Client: How does an antibody grip a site that mixes oily side chains, carboxylates and exposed loop backbone? The target is a Polymerase beta nucleotidyltransferase domain-containing protein from Betaproteobacteria.

Target: MINLDLLNELRRQIEILPIKTAYIFGSYATGTQTSDRDIDLLVITDDLSKIGAKAAFKPLGRKLNIKIDVLAISSAEFAAIDQTKEGFWSAVLKNAIPIKTE

Starting Fv: VH: QVQLVQSGAEVKKPGASVKVSCKGSGYNFKSYLVHWVRQAPGQRLEWIGEILPAFDKTKYNQKFKGRVTLTVDISASTAYMELSSLRSEDTAVYYCARMVFFPDGGGAFDIWGQGTLVTVSS VL: DVVMTQSPLSLPVTPGEPASISCRSSQSLLNNDGNNLLNWYLQKPGQSPQLLIYGASNRASGVPDRFSGSGSGTDFTLKISRVEAEDVGVYYCMQTGFKPYTFGQGTKVEIK

Predicted starting complex, target first:
């Protein structure tokens, strides 16, 4: 079940950042709720560092009282991901919810 | 031969730390999550956490929050679990396991390491 | 945490007899894709666990067809149509729907 207020808040934050593409993945995307109130966010960016991308979502996480767990990768890293059958990336991309695609 | 091979048994005193290694071979190590599970004597299996190689993505069982650290050395195809502030109740066999994701069934541990006995005694 | 409850906890069997093990989850394990996020493992004496069943009902590679899994939502069953001596050990159900992942207590199957 997708919380539209959460999705809109994530979109607003993503739009003010140099982020090319973003997805929600993990248990939120598959409908198995976590007890830790975690949101897994995949972010494709060439202009933010991995630490900078994680930091950019901390204020929103505090505002919403959730943990936003950011996996940040470059465009080159995303293009080179290994989609080995039954591996992590095949599973992630099968069920990911796009927030921004450009 | 897909396999996970773990480091040998450890004996530790309370308050110490232990670091267990898990070397993967025969498969594309960076494409699969590595999980850690322990089994204390006479107790059920207990999930500790997971790590995705190469991207510093970890998840931990809150029971171990602040005491467990999972890391990976990609070039050595080796995962590590470090558990600090050891107590006698941390005495257990510690396993690493590879997770695969089946399209018709979700995640499962298809390959397990042989286990590492960690004994914590004064 | 999701509580996984197995029964029986001890199951002595005669070779050639069927065996049945129940696993109940405190929450539904059925996801949006229609998969039950429930696995069965066997831990033979002195060995690591090995995967038997994934997705409640699918046999892992190399697992004999005398093993079958069934159930959905919160109630699951592992059946062995004819127990062989090599089937002794402790059987565990495990859920992967909710973190932390959790296991049942185990069912010790042994030859009587």
């Amino acid at each position: 079940m997708i919380n539209l207020d959460l999705l809109n808040e994530l979109r607003r934050q993503i739009e003010i950042l140099p982020i090319k593409t973003a997805y929600i993945f993990g248990s939120y995307a598959t409908g198995t709720q976590t007890s830790d109130r975690d949101i897994d966010l995949l972010v494709i960016t060439d202009d933010l560092s991995k630490i900078g991308a994680k930091a950019a979502f901390k204020p929103l996480g505090r505002k919403l009282n959730i943990k936003i767990d950011v996996l940040a990768i470059s465009s080159a890293e995303f293009a080179a991901i290994d989609q080995t059958k039954e591996g992590f990336w095949s599973a992630v991309l099968k069920n990911a919810i796009p927030i921004k695609t450009e | 031969q897909v396999q996970l091979v773990q480091s040998g048994a450890e004996v530790k005193k309370p308050g110490a730390s232990v670091k267990v290694s898990c070397k993967g071979s025969g498969y594309n190590f960076k494409s699969y999550l590595v999980h850690w599970v322990r089994q204390a004597p006479g107790q059920r299996l207990e999930w500790i956490g997971e790590i995705l190689p190469a991207f510093d993505k970890t998840k931990y069982n809150q029971k171990f929050k602040g005491r467990v650290t999972l890391t990976v050395d990609i070039s050595a195809s080796t995962a590590y679990m470090e558990l600090s502030s050891l107590r006698s109740e941390d005495t257990a066999v510690y396993y690493c396991a590879r997770m695969v994701f089946f399209p018709d069934g979700g995640g499962a541990f298809d390959i397990w390491g042989q286990g590492t006995l960690v004994t914590v005694s004064s | 945490d999701v509580v996984m409850t197995q029964s029986p906890l001890s199951l002595p069997v005669t070779p050639g007899e069927p065996a049945s093990i129940s696993c109940r989850s405190s929450q539904s394990l059925l996801n949006n894709d229609g998969n039950n996020l429930l696995n069965w493992y066997l831990q033979k004496p002195g060995q690591s666990p090995q995967l038997l069943i994934y997705g409640a009902s699918n046999r892992a590679s190399g697992v004999p067809d005398r093993f079958s899994g069934s159930g959905s939502g919160t109630d699951f069953t592992l059946k062995i149509s004819r127990v062989e001596a090599e089937d002794v050990g402790v059987y565990y159900c495990m859920q992967t729907g909710f973190k932390p992942y959790t296991f049942g207590q185990g069912t010790k199957v042994e030859i009587k």

Consultant: It has to cover the nonpolar surface while giving buried polar groups partners. All structures and outcomes here are computed, not measured. Numbering is sequential along each chain.

Client: Is heavy-chain p.Phe55Glu a stronger binder, a weaker binder, or no change?

Consultant: A far weaker binder, by prediction. This CDR-H2 phenylalanine rests against target Leu71, Ile73 and Trp89, and the glutamate design has no reliable pose. A charge probably suits that oily patch poorly.

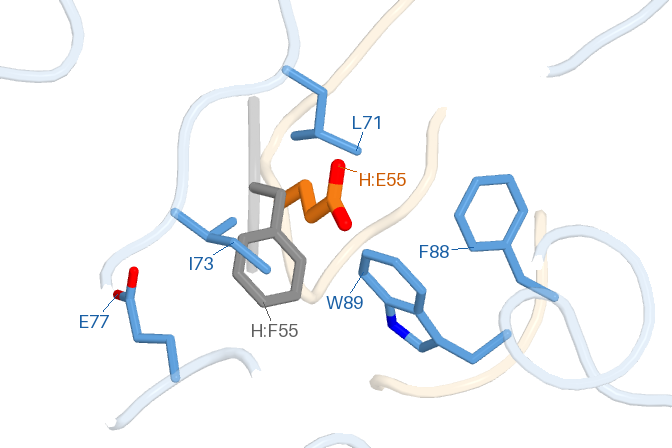
Heavy-chain p.Phe55Glu, old side chain gray and new orange, with target Leu71, Ile73 and Trp89 in blue. In every panel, a dashed line is a polar contact in that particular model; the text follows the consensus of the predictions, so the two can differ.

Client: Any binding penalty from heavy-chain p.Leu52Trp?

Consultant: Yes, a large predicted penalty. Leu52 in CDR-H2 meets target Phe88. Tryptophan may be too bulky here, though the modelled complex is too uncertain to show that.

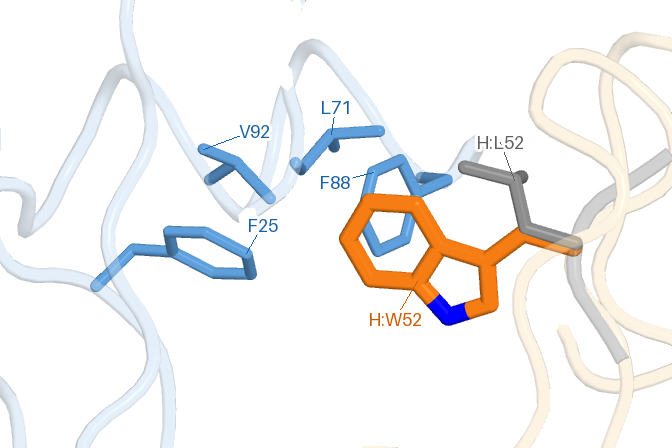
Heavy-chain p.Leu52Trp with target Phe25, Leu71, Phe88 and Val92.

Client: Would you expect heavy-chain p.Leu33Ile to loosen the hold?

Consultant: Yes, I'd expect it to loosen greatly. Leu33 in CDR-H1 also touches target Phe88, and the isoleucine design cannot be placed confidently. Branching nearer the backbone may spoil the fit.

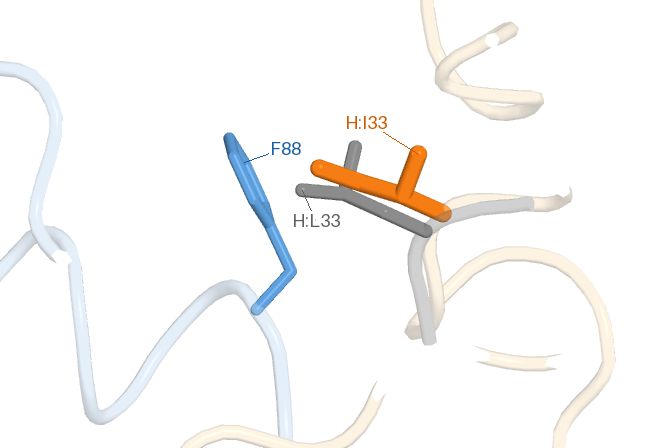
Heavy-chain p.Leu33Ile with target Phe88.

Client: Relative to the baseline, would light-chain p.Asp33Gln raise or lower binding?

Consultant: Raise it, the predictions say. The CDR-L1 aspartate only grazes target Lys94 and Asn95, whereas glutamine hydrogen-bonds to Asn95, plausibly through its longer reach. Neighbouring light-chain Asn32 gains contacts with target Ala29 and Gly31. This becomes the baseline.

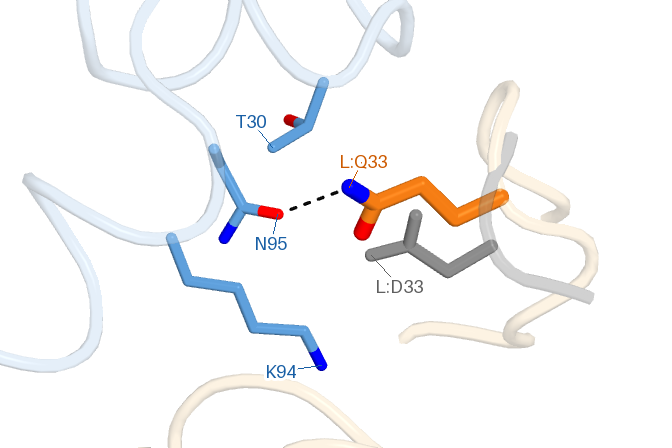
Light-chain p.Asp33Gln with target Thr30, Lys94 and Asn95.

Client: How would you sort heavy-chain p.Leu33Val + p.Phe102Tyr: stronger, weaker or unchanged?

Consultant: Much weaker, as modelled. In the baseline, Leu33 contacts target Phe88, and Phe102 in CDR-H3 lies against target Glu86. No dependable pose emerges afterwards. Valine branches as isoleucine does, but either mutation could be responsible.

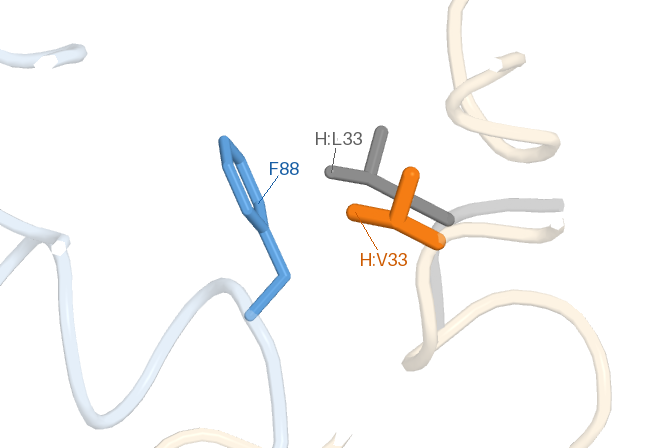
Heavy-chain p.Leu33Val with target Phe88.

Client: Any penalty from heavy-chain p.Phe101Tyr + p.Pro103Glu?

Consultant: None; it's a predicted bonus, and both carry forward. In CDR-H3, Tyr101 keeps the backbone hydrogen bond to target Glu86 and the packing against Phe88 and Ala91. Glu103 loses proline's backbone bond to target Lys94, while light-chain Phe98 gains contact with target Thr34. These contacts neither clearly explain the gain nor single out one mutation.

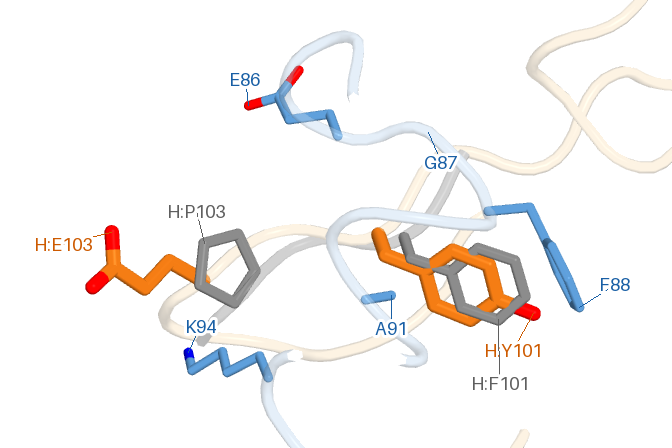
Heavy-chain p.Phe101Tyr + p.Pro103Glu with target Glu86, Phe88, Ala91 and Lys94.

Client: Would heavy-chain p.Tyr101Gly loosen the grip?

Consultant: Yes, sharply, in the model. The backbone bond to target Glu86 survives, but glycine has no side chain to cover target Phe88 and Ala91, which probably explains much of the loss. Light-chain Gln33 also loses its bond to target Asn95.

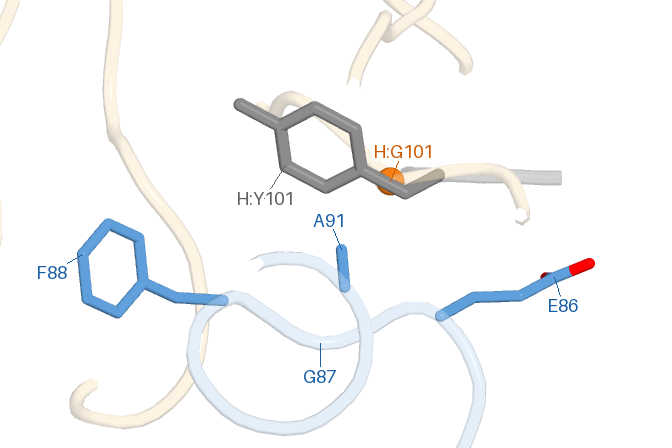
Heavy-chain p.Tyr101Gly with target Glu86, Phe88 and Ala91.

Client: Should heavy-chain p.Lys57Tyr raise or lower binding?

Consultant: It is expected to raise it. This CDR-H2 position gives up a salt bridge to target Asp40 but still meets Phe25 and Leu71, a nonpolar surface that may prefer a ring. Heavy-chain Asp56 gains a salt bridge to target Lys54, and heavy-chain Leu52 reaches target Trp89, although heavy-chain Phe55 leaves target Leu71. This is the new baseline.

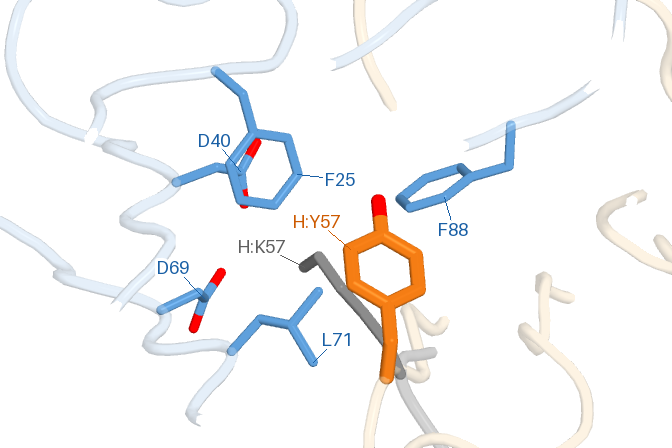
Heavy-chain p.Lys57Tyr with target Phe25, Asp40 and Leu71.

Client: Stronger, weaker or no change for light-chain p.Phe98His?

Consultant: Essentially no predicted change. The CDR-L3 phenylalanine lies along target Thr32, Gln33 and Thr34. Histidine drops the Gln33 contact and hydrogen-bonds to the Thr32 backbone, perhaps an even trade. Phenylalanine stays.

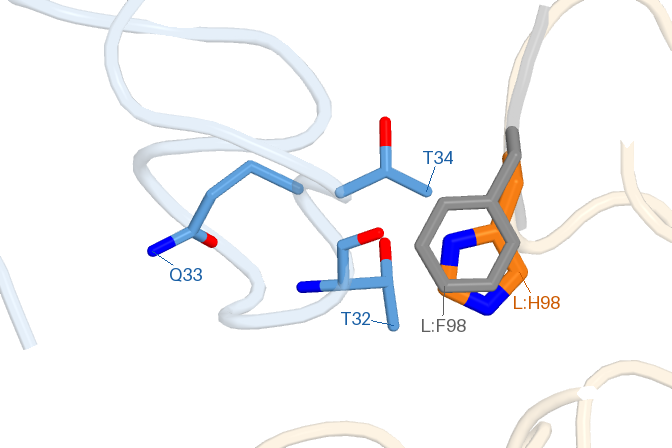
Light-chain p.Phe98His with target Thr32, Gln33 and Thr34.

Client: Is there a binding cost to heavy-chain p.Tyr32Asn + p.Tyr101Leu?

Consultant: Yes, a large computed one. Tyr32 in CDR-H1 sits against target Gly87, which asparagine hardly reaches. Leu101 still covers target Phe88 and Ala91 but loses the backbone bond to Glu86. Heavy-chain Asn28 and Ser31 also lose their bonds to target Asp82. Both loops may shift, and the blame cannot be divided.

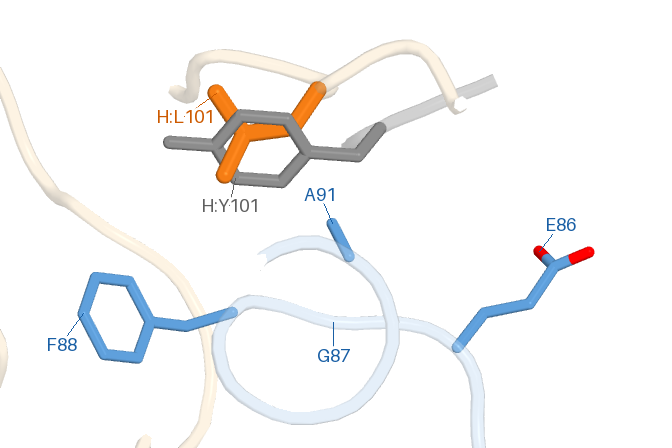
Heavy-chain p.Tyr101Leu with target Glu86, Phe88 and Ala91.

Client: Would you expect light-chain p.Leu30Ser to loosen the hold?

Consultant: No, the modelled hold is about the same. Either side chain in this CDR-L1 position merely brushes target Thr32, so little seems at stake. The baseline keeps leucine.

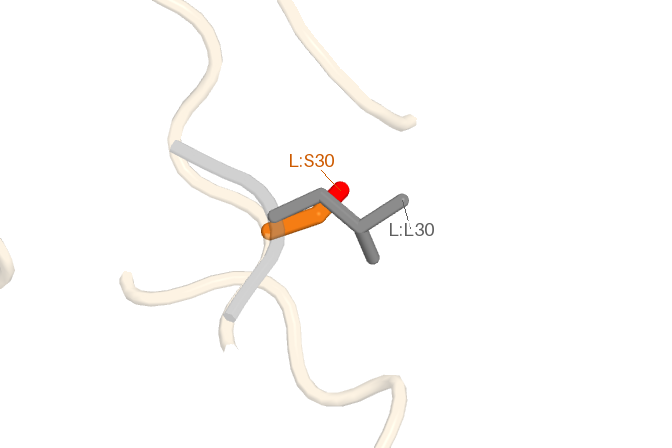
Light-chain p.Leu30Ser in close-up.

Client: Would heavy-chain p.Tyr32Gly + light-chain p.Asn31Phe move binding up or down?

Consultant: Far down, by prediction. Glycine removes the ring that meets target Gly87, and phenylalanine adds bulk where the CDR-L1 asparagine skims target Thr30 and Thr32. Either could matter, and there is no trustworthy pose to consult.

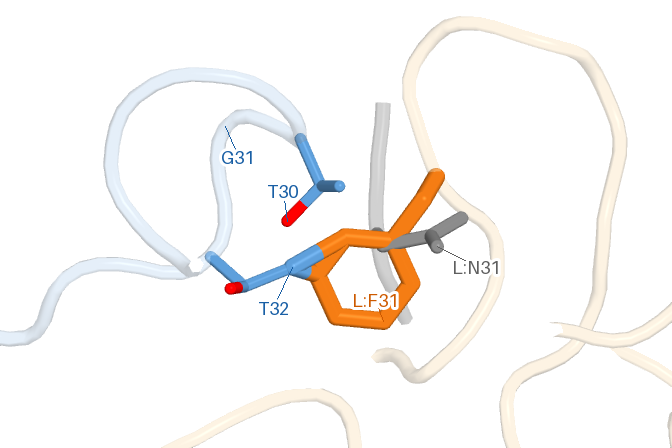
Light-chain p.Asn31Phe with target Thr30, Gly31 and Thr32.

Client: Which bin takes light-chain p.Phe98Leu: stronger, weaker or unchanged?

Consultant: About unchanged, as computed. Leucine keeps target Gln33 and exchanges Thr32 and Thr34 for Asp36. This polar stretch apparently doesn't require an aromatic partner. The baseline stands.

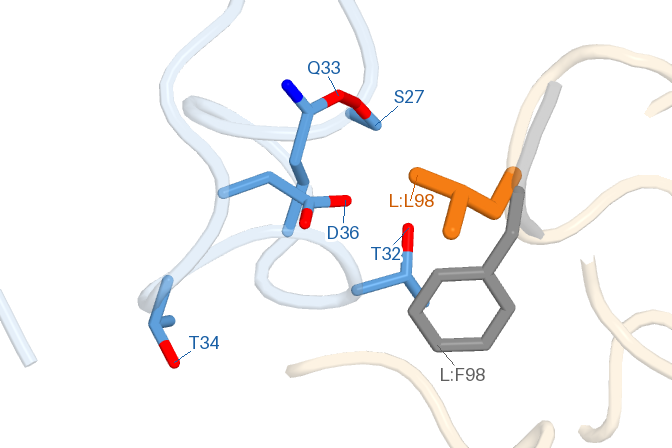
Light-chain p.Phe98Leu with target Thr32, Gln33, Thr34 and Asp36.

Client: Any penalty from heavy-chain p.Lys59His + light-chain p.Asn31Ser?

Consultant: Yes, a predicted penalty. Lys59 in CDR-H2 forms salt bridges with target Asp40 and Asp69, while histidine, usually neutral, offers only hydrogen bonds. Ser31 remains peripheral, but adjacent light-chain Asn32 loses bonds to the backbone of target Ala29 and Thr30. Lost charge is a plausible cause, though neither mutation is isolated.

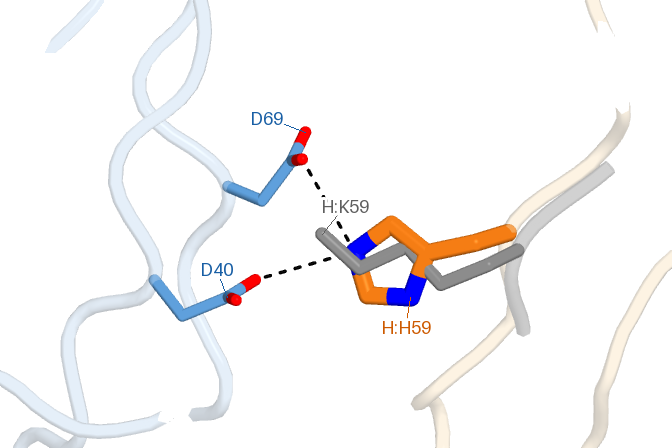
Heavy-chain p.Lys59His with target Asp40 and Asp69.

Client: Does heavy-chain p.Leu52Tyr loosen the hold?

Consultant: Yes, it is expected to. Tyrosine keeps leucine's contacts with target Phe88 and Trp89 and adds a hydrogen bond to Trp89. However, heavy-chain Asn28 lets go of target Asp82, and heavy-chain Tyr57 of target Leu71. As with tryptophan, extra bulk may disturb the surrounding fit.

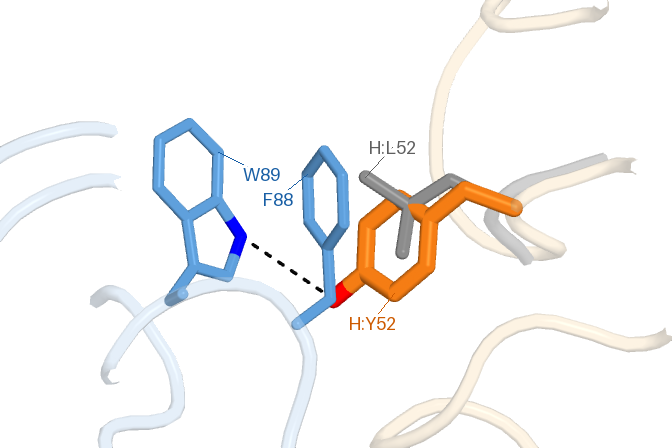
Heavy-chain p.Leu52Tyr with target Phe88 and Trp89.

Client: Against the baseline, would heavy-chain p.Tyr32Thr raise or lower binding?

Consultant: Lower it, by prediction. Threonine loses target Gly87 and finds no lasting partner. Despite gains elsewhere, heavy-chain Ser31 loses its hydrogen bonds to target Asp82 and Phe88, suggesting that the tyrosine ring helps position CDR-H1.

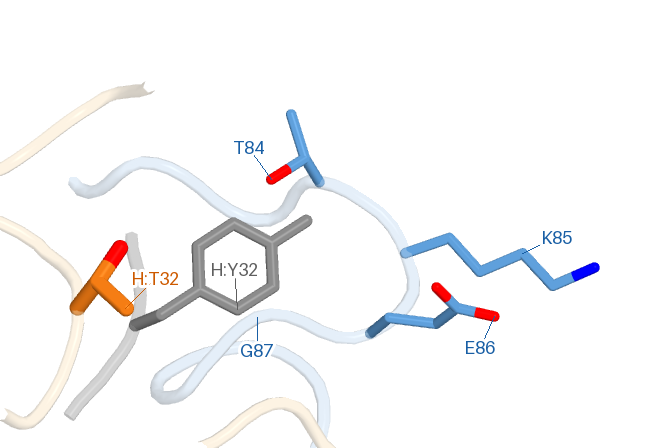
Heavy-chain p.Tyr32Thr with target Thr84, Glu86 and Gly87.

Client: Which design comes out best overall?

Consultant: The one carrying heavy-chain p.Lys57Tyr + p.Phe101Tyr + p.Pro103Glu and light-chain p.Asp33Gln. It is predicted to bind far better than the start, with a confidently modelled interface.

Its sequence: VH: QVQLVQSGAEVKKPGASVKVSCKGSGYNFKSYLVHWVRQAPGQRLEWIGEILPAFDYTKYNQKFKGRVTLTVDISASTAYMELSSLRSEDTAVYYCARMVYFEDGGGAFDIWGQGTLVTVSS VL: DVVMTQSPLSLPVTPGEPASISCRSSQSLLNNQGNNLLNWYLQKPGQSPQLLIYGASNRASGVPDRFSGSGSGTDFTLKISRVEAEDVGVYYCMQTGFKPYTFGQGTKVEIK

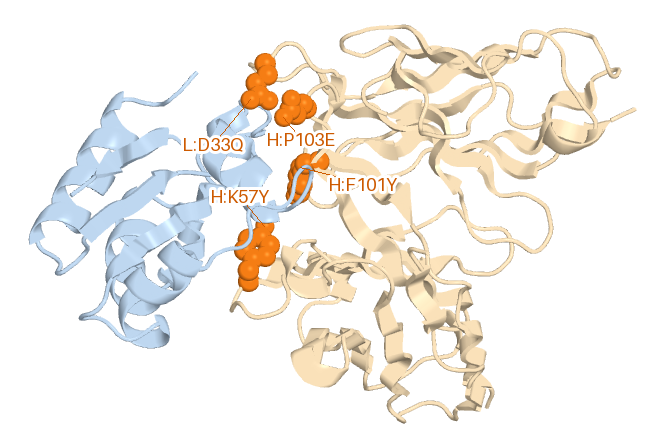
The whole final complex, target pale blue and binder pale orange, with side chains that differ from the start as orange spheres.

Client: So what does this target want from a binder?

Consultant: The predictions favor a closely fitted nonpolar core. On the heavy chain, that means leucines at 33 and 52 and an aromatic ring at 101 around target Phe88, Phe55 against target Ile73 and Trp89, and Tyr57 over target Phe25 and Leu71.

Around that core, they favor heavy-chain Tyr32 on target Gly87, heavy-chain Asn28 and Ser31 bonding to target Asp82, light-chain Gln33 reaching target Asn95, and probably a positive charge at heavy-chain 59 facing target Asp40 and Asp69. Light-chain 30 and 98 tolerate the substitutions tried.

On the heavy chain, they argue against a negative charge at 55, large rings at 52, beta-branching at 33 and small side chains at 32 or 101.